The target is a bacterial Sel1 repeat family protein: MPHNLAALFYSPDGIAPDQGLWITTMTQASIAGSARASFILAEHYHKTDPIQAAEFLEKAKEQNYEKFDHRFYQEIVALRERMGG

The starting binder is this nanobody, numbered sequentially along its chain: QVQLQESGGGLVQAGSSLRLACAATGSFRYILEMGWYRQAPGKQRGMVAIIYIGGSTFYADSVKGRFTISRDNAKNTVYLQMNSLKPEDTATYYCHANVFLNAGGVIVEYDYWGQGTQVTVSS

Computed backbone of the complex, before any changes:
């Protein structure tokens, strides 16, 4: 069965939504090398934990280096500017 | 595996409003971001508005205060409410999504684009 509609809000036990499930998935993907996951975490934390957000944003930039995606790089730059840089 | 279907474009007078919609269908694990880009003839495709999985939004400076992106997660649909339209907003508007898929037990990411919807704003 496809995961397309239920995945954003479904918890494994189907009761209280685990608002952190996608954060956990992004964290594991960031560790595994996903530049997009690192960017998503930076965007999520930039107002509440700007030091951690800056670390994730730099990680996203480093991870995007070898298989450079220009449009994604523009998102990285725009987030840095929103964070007061 | 993922299709984006846009609707809501048209021809309007300056100062009018339009509402675009983009529905995502198919197989995916997460929609990390969804949004709108636009391209006028002879110009490069540029970002208009993005909504991220956590709910926060980001806008191009040229549309701030006039355009609002919103999301209905039950329908995997994003909307772009475009108010106070100007002739400079004339463009083809493309829906974009970046998604995580589960492909053979591995999570991979892909970008998907809609076919575009025309918005024309006359003086």
């Amino acid at each position: 069965m496809p995961h397309n509609l239920a995945a954003l809000f479904y918890s494994p036990d189907g009761i209280a939504p685990d608002q952190g499930l996608w954060i956990t998935t992004m964290t594991q993907a960031s560790i595994a090398g996903s530049a997009r996951a690192s960017f998503i975490l930076a965007e999520h934390y930039h107002k509440t934990d700007p030091i951690q957000a800056a670390e994730f944003l730099e990680k996203a930039k480093e991870q995007n280096y070898e298989k450079f995606d220009h449009r994604f790089y523009q998102e990285i730059v725009a987030l840095r500017e929103r964070m007061g840089g | 595996q993922v299709q984006l279907q846009e609707s809501g474009g048209g021809l309007v007078q300056a100062g009018s409003s339009l509402r675009l919609a983009c529905a995502a269908t198919g197989s995916f694990r997460y929609i990390l971001e969804m949004g709108w880009y636009r391209q006028a003839p002879g110009k490069q495709r540029g970002m208009v508005a993005i909504i991220y999985i956590g709910g926060s939004t980001f806008y191009a400076d040229s549309v701030k205060g006039r355009f609002t992106i919103s999301r209905d997660n039950a329908k995997n649909t994003v909307y772009l409410q475009m108010n106070s339209l100007k002739p400079e907003d004339t463009a083809t508007y493309y829906c974009h999504a970046n998604v995580f898929l589960n492909a053979g037990g591995v999570i991979v990411e892909y970008d998907y684009w809609g076919q575009g919807t025309q918005v024309t704003v006359s003086s």

All structures and binding outcomes here are computed from models of the complex, not measured.

How does a design with Ile53Val + Asn98Asp + Phe100Gly + Glu109Tyr compare with the starting binder?

Result: It ranks far worse and is dropped. Originally, Ile53 in CDR2 touches target Leu8 and Trp22. In CDR3, Phe100 covers target Met26, Ala29 and Ala37, while Asn98 and Glu109 meet target Arg36, the latter through a salt bridge. The mutant cannot be placed reliably, so lost nonpolar surface and lost charge pairing are only possible causes.

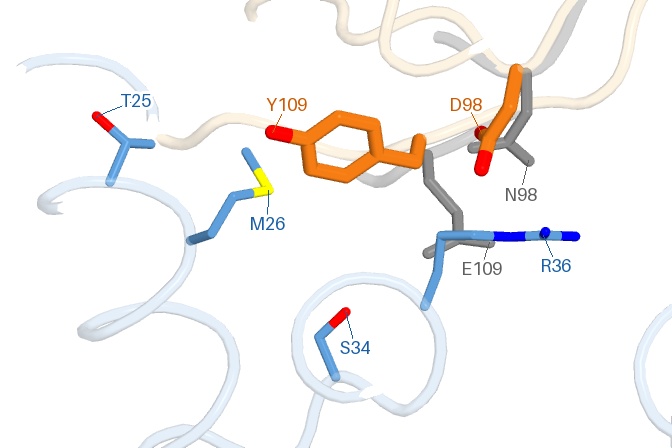
Glu109Tyr and Asn98Asp are overlaid on the earlier pose, with old side chains gray, new ones orange, and target Thr25, Met26, Ser34 and Arg36 blue. The close-ups each come from a single predicted structure, whose polar contacts are dashed; the text counts only contacts that most of the models share.

What does Phe100His do alone?

Result: It is predicted to diminish binding greatly and is not kept. No dependable pose emerges, but the polar imidazole is probably a poor substitute for a phenyl ring against the nonpolar patch of target Met26, Ala29 and Ala37.

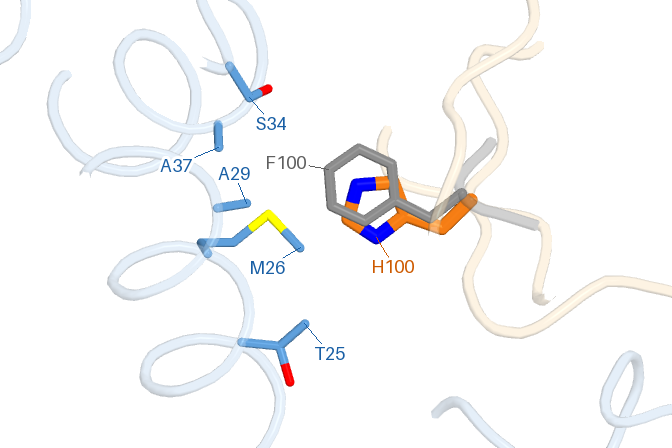
Phe100His is overlaid on the earlier pose beside target Met26, Ala29 and Ala37.

How does the starting binder respond to Glu33Pro + Ile53Pro?

Result: The design scores below the start and is set aside. Glu33 in CDR1 forms a salt bridge with target Arg36, though it also lies near the like charge of target Glu75. Proline removes that charge, and both mutations restrict the backbone. With the new pose uncertain, neither can be singled out.

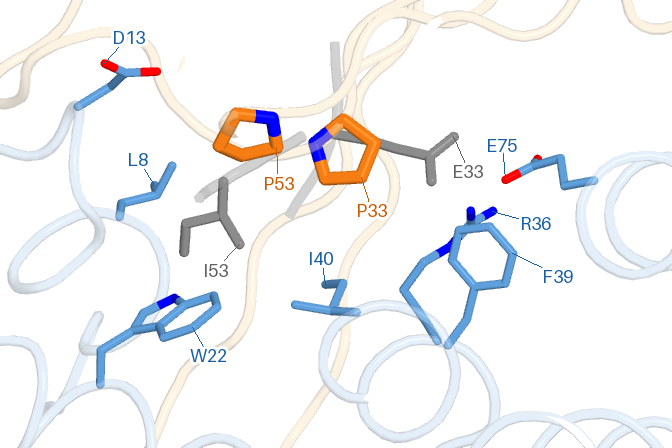
Glu33Pro + Ile53Pro is shown with target Leu8, Trp22, Arg36 and Glu75.

What follows from Phe58Gln in CDR2?

Result: The ranking is about the same, and the start remains the best design so far. Phenylalanine rests against target Ala78 and Arg82, whereas glutamine keeps only Ala78. As the pose shifts, binder Phe28 reaches target Ser11 and binder Tyr30 loses its hydrogen bond to target Thr25, so gains and losses may cancel.

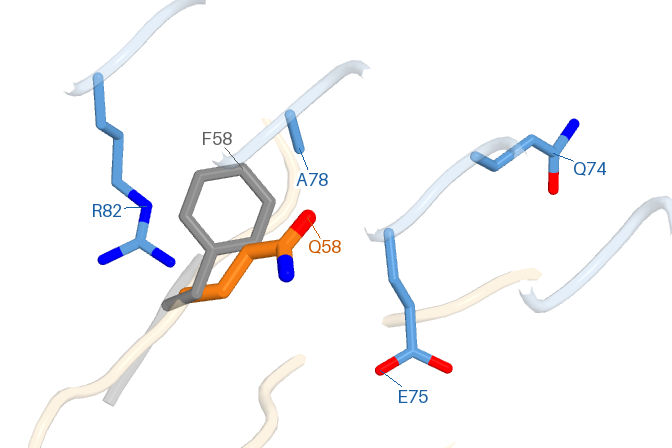
Phe58Gln appears beside target Glu75, Ala78 and Arg82.

Where does Leu32Phe + Ile53Phe rank?

Result: It ranks worse than the start and is discarded. Leu32 in CDR1 fits among target Met26, Arg36 and Ile40, and binder Ile53 lies against target Leu8 and Trp22. Aromatic rings preserve hydrophobicity but may have the wrong shape, although there is no trustworthy pose to confirm this.

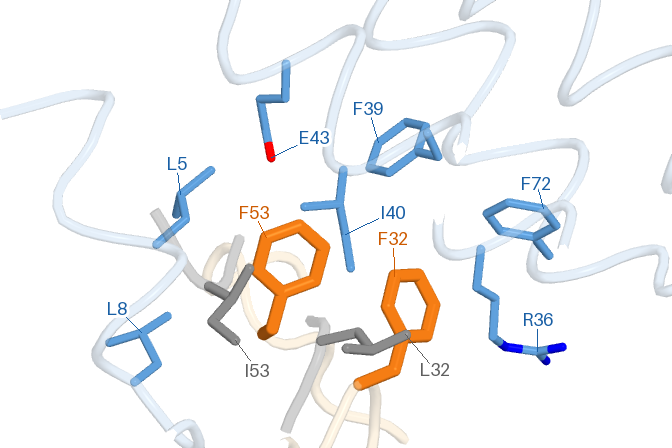
Leu32Phe + Ile53Phe is drawn with target Leu8, Arg36, Phe39 and Ile40.

What happens with Ile53Pro + Gly54Leu, neighbors in CDR2?

Result: The pair is predicted to stabilize the complex, giving a new best design so far. Position 53 trades target Leu8 and Trp22 for Ile40. Where glycine only grazed target Trp22, Leu54 lies against target Glu43 and His44. The binder shifts, and its Ile50 moves from target Glu75 to Arg71. Proline may shape the loop while leucine buries more surface, but their contributions are not separated.

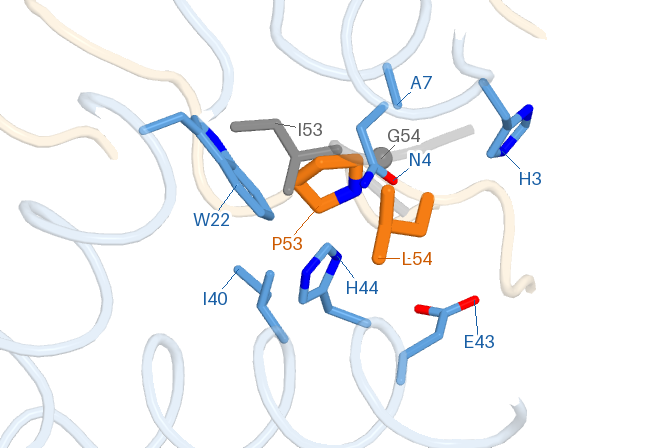
Ile53Pro + Gly54Leu is shown near target Trp22, Ile40, Glu43 and His44.

With Pro53 and Leu54 in place, what is the effect of Ile50His in CDR2?

Result: The mutation is predicted to boost binding and is carried forward. Isoleucine touched target Arg71, whereas histidine sits against target Glu75 and hydrogen bonds to it. Giving that carboxylate a polar partner plausibly explains the gain, which comes even though binder Glu33 loses salt bridges to target Arg36 and Arg71. Elsewhere, binder Asn73 gains a hydrogen bond to the backbone of target Leu8.

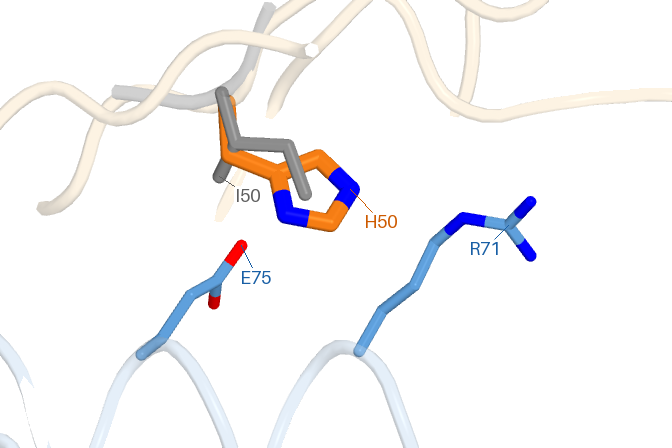
Ile50His is drawn with target Arg71 and Glu75.

How does Tyr30Phe + His50Ile + Asn98Asp + Leu101Tyr compare with the best design so far?

Result: It scores far below and is dropped. Binder Asp98 forms a salt bridge with target Arg36, but restoring Ile50 removes the hydrogen bond to target Glu75. In the altered pose, binder Phe30 still covers target Trp22, Thr25 and Met26, and position 101 has no lasting contact before or after. Undoing His50 is a likely contributor, and a new salt bridge evidently does not guarantee a better design.

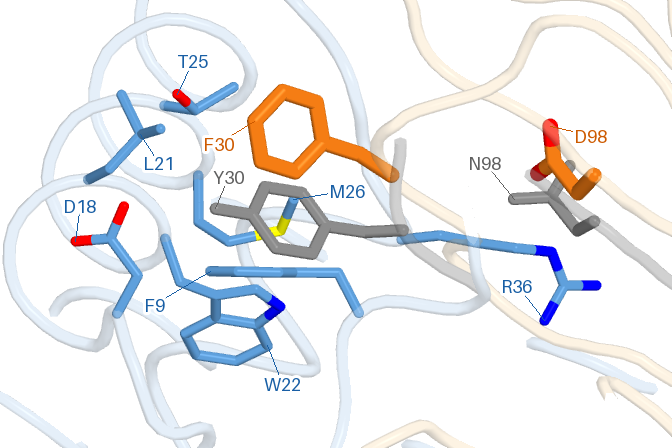
Tyr30Phe and Asn98Asp appear with target Leu21, Trp22, Thr25, Met26 and Arg36.

What does Phe100Leu change in CDR3?

Result: Predicted binding is essentially unchanged, so Phe100 stays. Leucine keeps the ring's contacts with target Met26 and Ala29 while giving up Thr25. Taken with the histidine result in the starting binder, this suggests that the patch needs nonpolar character more than an aromatic ring.

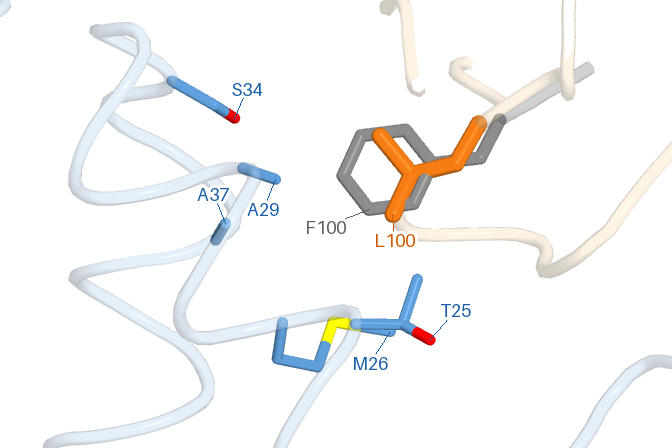
Phe100Leu is shown beside target Thr25, Met26 and Ala29.

How does Leu54His fare in CDR2?

Result: It is predicted to destabilize the complex severely, and Leu54 is retained. In the best design so far, leucine spans target Trp22, Glu43 and His44. Histidine adds a hydrogen bond to His44 but loses Trp22, and the binder moves so that its Thr57 and Phe58 release target Arg82. Hydrophobic contact appears to be worth more here than the added bond.

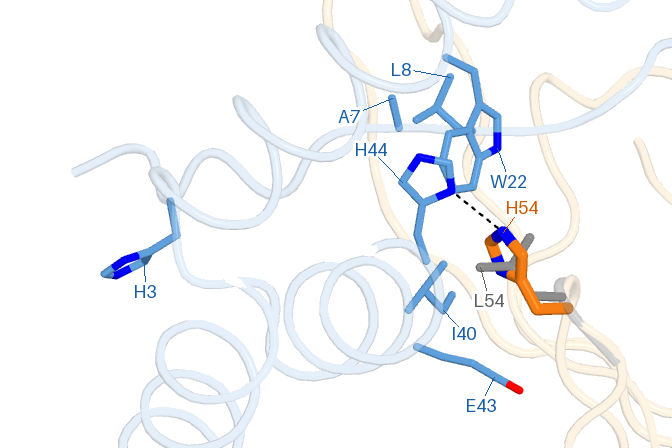
Leu54His is drawn among target Trp22, Ile40, Glu43 and His44.

What comes of Leu32Phe + Gly55His, in CDR1 and CDR2?

Result: This design ranks far worse and is not kept. Phe32 touches target Arg36 and Ile40 as leucine did, while His55 finds no steady partner where glycine brushed target Glu43. The binder resettles, with its Tyr30 leaving target Pro17 and its Ile31 leaving target Phe9. Added bulk at either site may displace it, though other contacts form and the cause is unresolved.

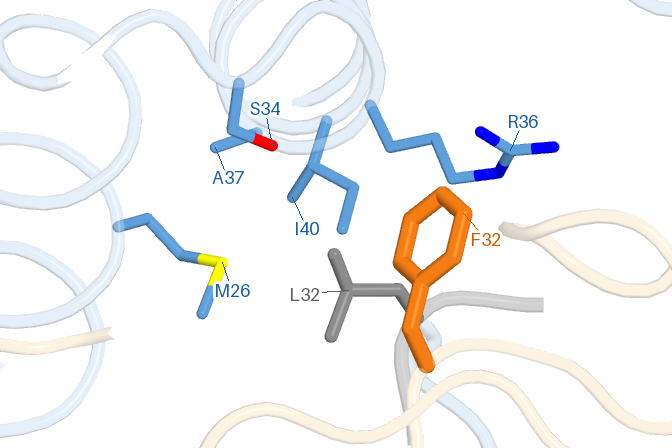
Leu32Phe appears with target Met26, Arg36, Ala37 and Ile40.

What is the outcome of Tyr52Leu in CDR2?

Result: A large loss of binding is predicted, so Tyr52 stays. Tyrosine lies against target Phe39 and Glu75 and hydrogen bonds to the latter. Leucine offers neither a ring nor a hydroxyl. Either could matter, as the mutant gives no reliable pose to inspect.

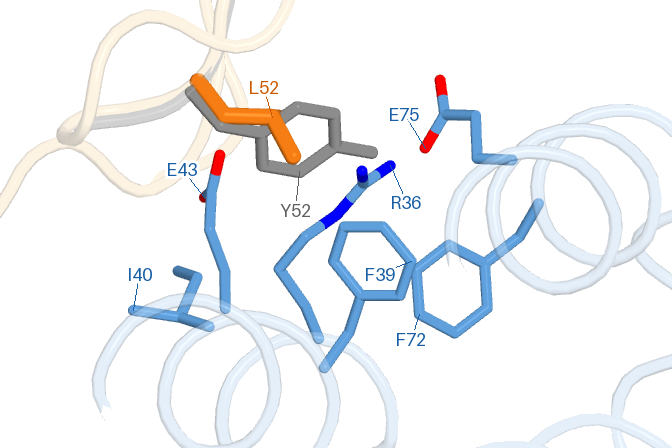
Tyr52Leu is shown with target Phe39, Glu43, Phe72 and Glu75.

Where does Thr57Gln + Asn98Trp, in CDR2 and CDR3, place the design?

Result: It comes out roughly level with the best design so far and is not adopted. Position 57 hydrogen bonds to target Arg82 through its backbone, which glutamine does too. Tryptophan leans on target Arg36 as asparagine did. Preserving both interactions may explain the tolerance.

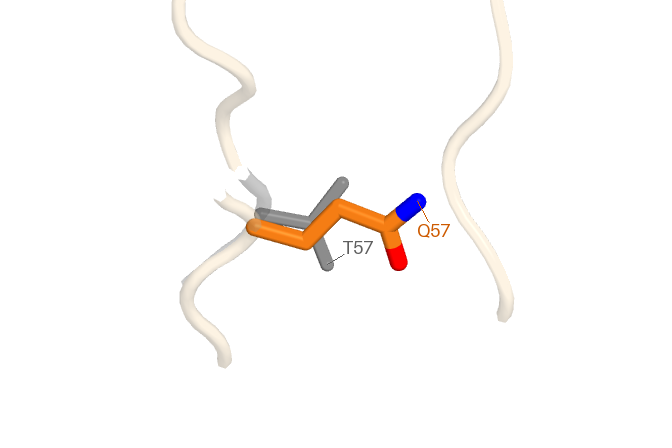
Thr57Gln is shown with no target residue near enough to draw.

How does Ile31Thr + Ser56Gly affect the complex?

Result: Strong destabilization is predicted, and the pair is dropped. In CDR1, Ile31 rests on target Phe9, which the smaller, more polar threonine hardly reaches. In CDR2, glycine removes the hydroxyl that bonds Ser56 to target Glu43. The pose also changes, and either loss could be responsible.

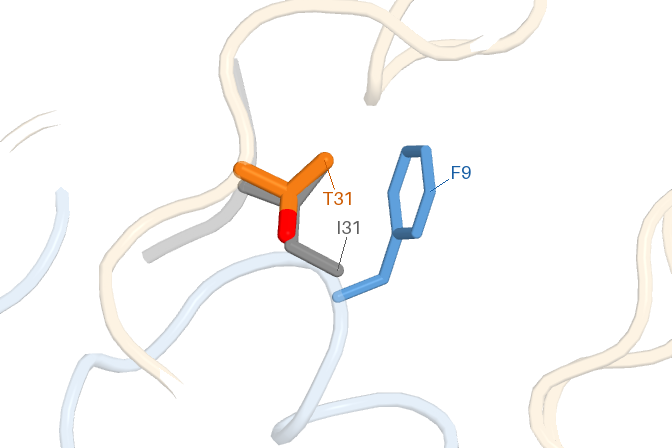
Ile31Thr is drawn beside target Phe9.

What about Gly55Asp in CDR2?

Result: It scores below the best design so far, so Gly55 remains. Both residues only skim target Glu43, but aspartate brings a negative charge near that carboxylate and restricts the backbone more than glycine. Either effect might account for the decline. Farther away, binder Tyr30 loses target Pro17, and binder Asn76 loses target Tyr10 and Ser11.

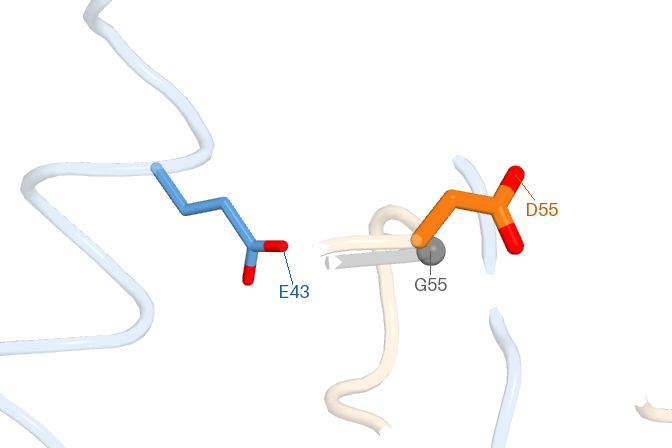
Gly55Asp appears next to target Glu43.

How does Arg29Leu + Tyr30Phe + Pro53Ile + Leu54Gly rank?

Result: It ranks far worse and is discarded. In CDR1, position 29 makes only glancing contact either way, and Phe30 keeps target Trp22, Thr25 and Met26 but not Pro17. Binder Ile53 still meets target Ile40, whereas Gly54 gives up leucine's hold on target Trp22, Glu43 and His44, and the pose shifts. Reversing the earlier favorable CDR2 pair is a plausible cause, though it is not isolated.

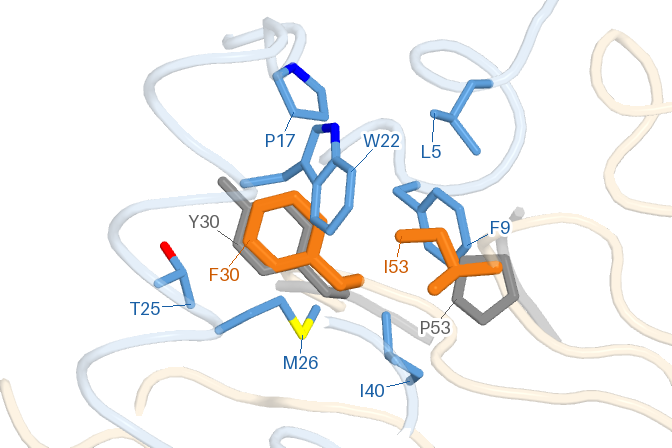
Tyr30Phe and Pro53Ile are shown with target Pro17, Trp22, Thr25, Met26 and Ile40.

What does Tyr30Phe + Phe100Leu + Val106Gly + Ile107Thr do?

Result: The combination is predicted to boost binding and is kept. Binder Phe30 retains target Trp22, Thr25 and Met26 while losing Pro17. In CDR3, Leu100 keeps only target Ala29, Thr107 loses isoleucine's contacts with target Gln28 and Ala29, and position 106 has no steady partner either way. These contacts do not explain the gain, and no single mutation can take the credit.

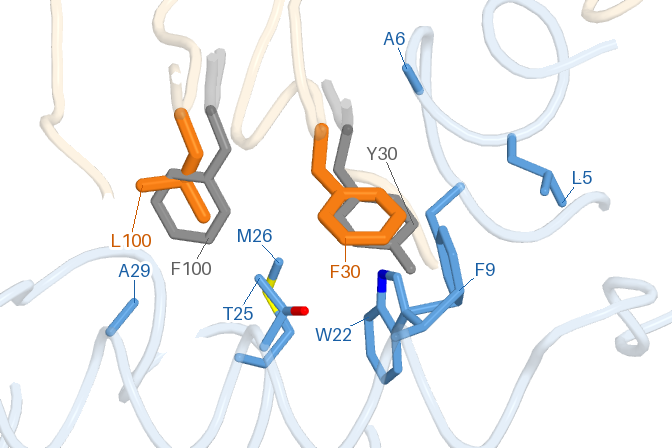
Tyr30Phe and Phe100Leu are drawn with target Trp22, Thr25, Met26 and Ala29.

This last design is the best overall, ranking far better than the start with a confidently modeled interface. It carries Tyr30Phe + Ile50His + Ile53Pro + Gly54Leu + Phe100Leu + Val106Gly + Ile107Thr.

Its sequence is: QVQLQESGGGLVQAGSSLRLACAATGSFRFILEMGWYRQAPGKQRGMVAHIYPLGSTFYADSVKGRFTISRDNAKNTVYLQMNSLKPEDTATYYCHANVLLNAGGGTVEYDYWGQGTQVTVSS

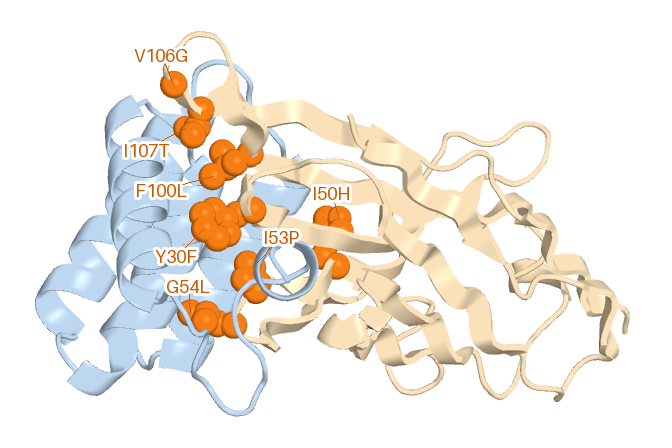
The final complex has the target in pale blue, the binder in pale orange, and side chains that differ from the start as orange spheres.

The predictions favor a binder whose CDR2 combines hydrogen bonding with nonpolar contact. His50 and Tyr52 supply donors to target Glu75, and Ser56 does so for target Glu43. Pro53 and Leu54, favored as a pair, cover target Ile40, Trp22 and His44. The backbone at binder position 57 holds target Arg82, and the side chains at 57 and 58 each tolerate glutamine.

Outside CDR2, the favored binder has an aromatic ring at position 30 against target Trp22, Thr25 and Met26, leucine at 32 against target Met26, Arg36 and Ile40, and a nonpolar residue, phenylalanine or leucine, at 100 beside target Ala29.

The predictions argue against histidine at binder positions 54 or 100, leucine at 52 and aspartate at 55. Phenylalanine at 32 and aspartate at 98 are also suspect, although they appear only alongside other mutations. An extra hydrogen bond or salt bridge is best judged together with the contacts that are lost around it.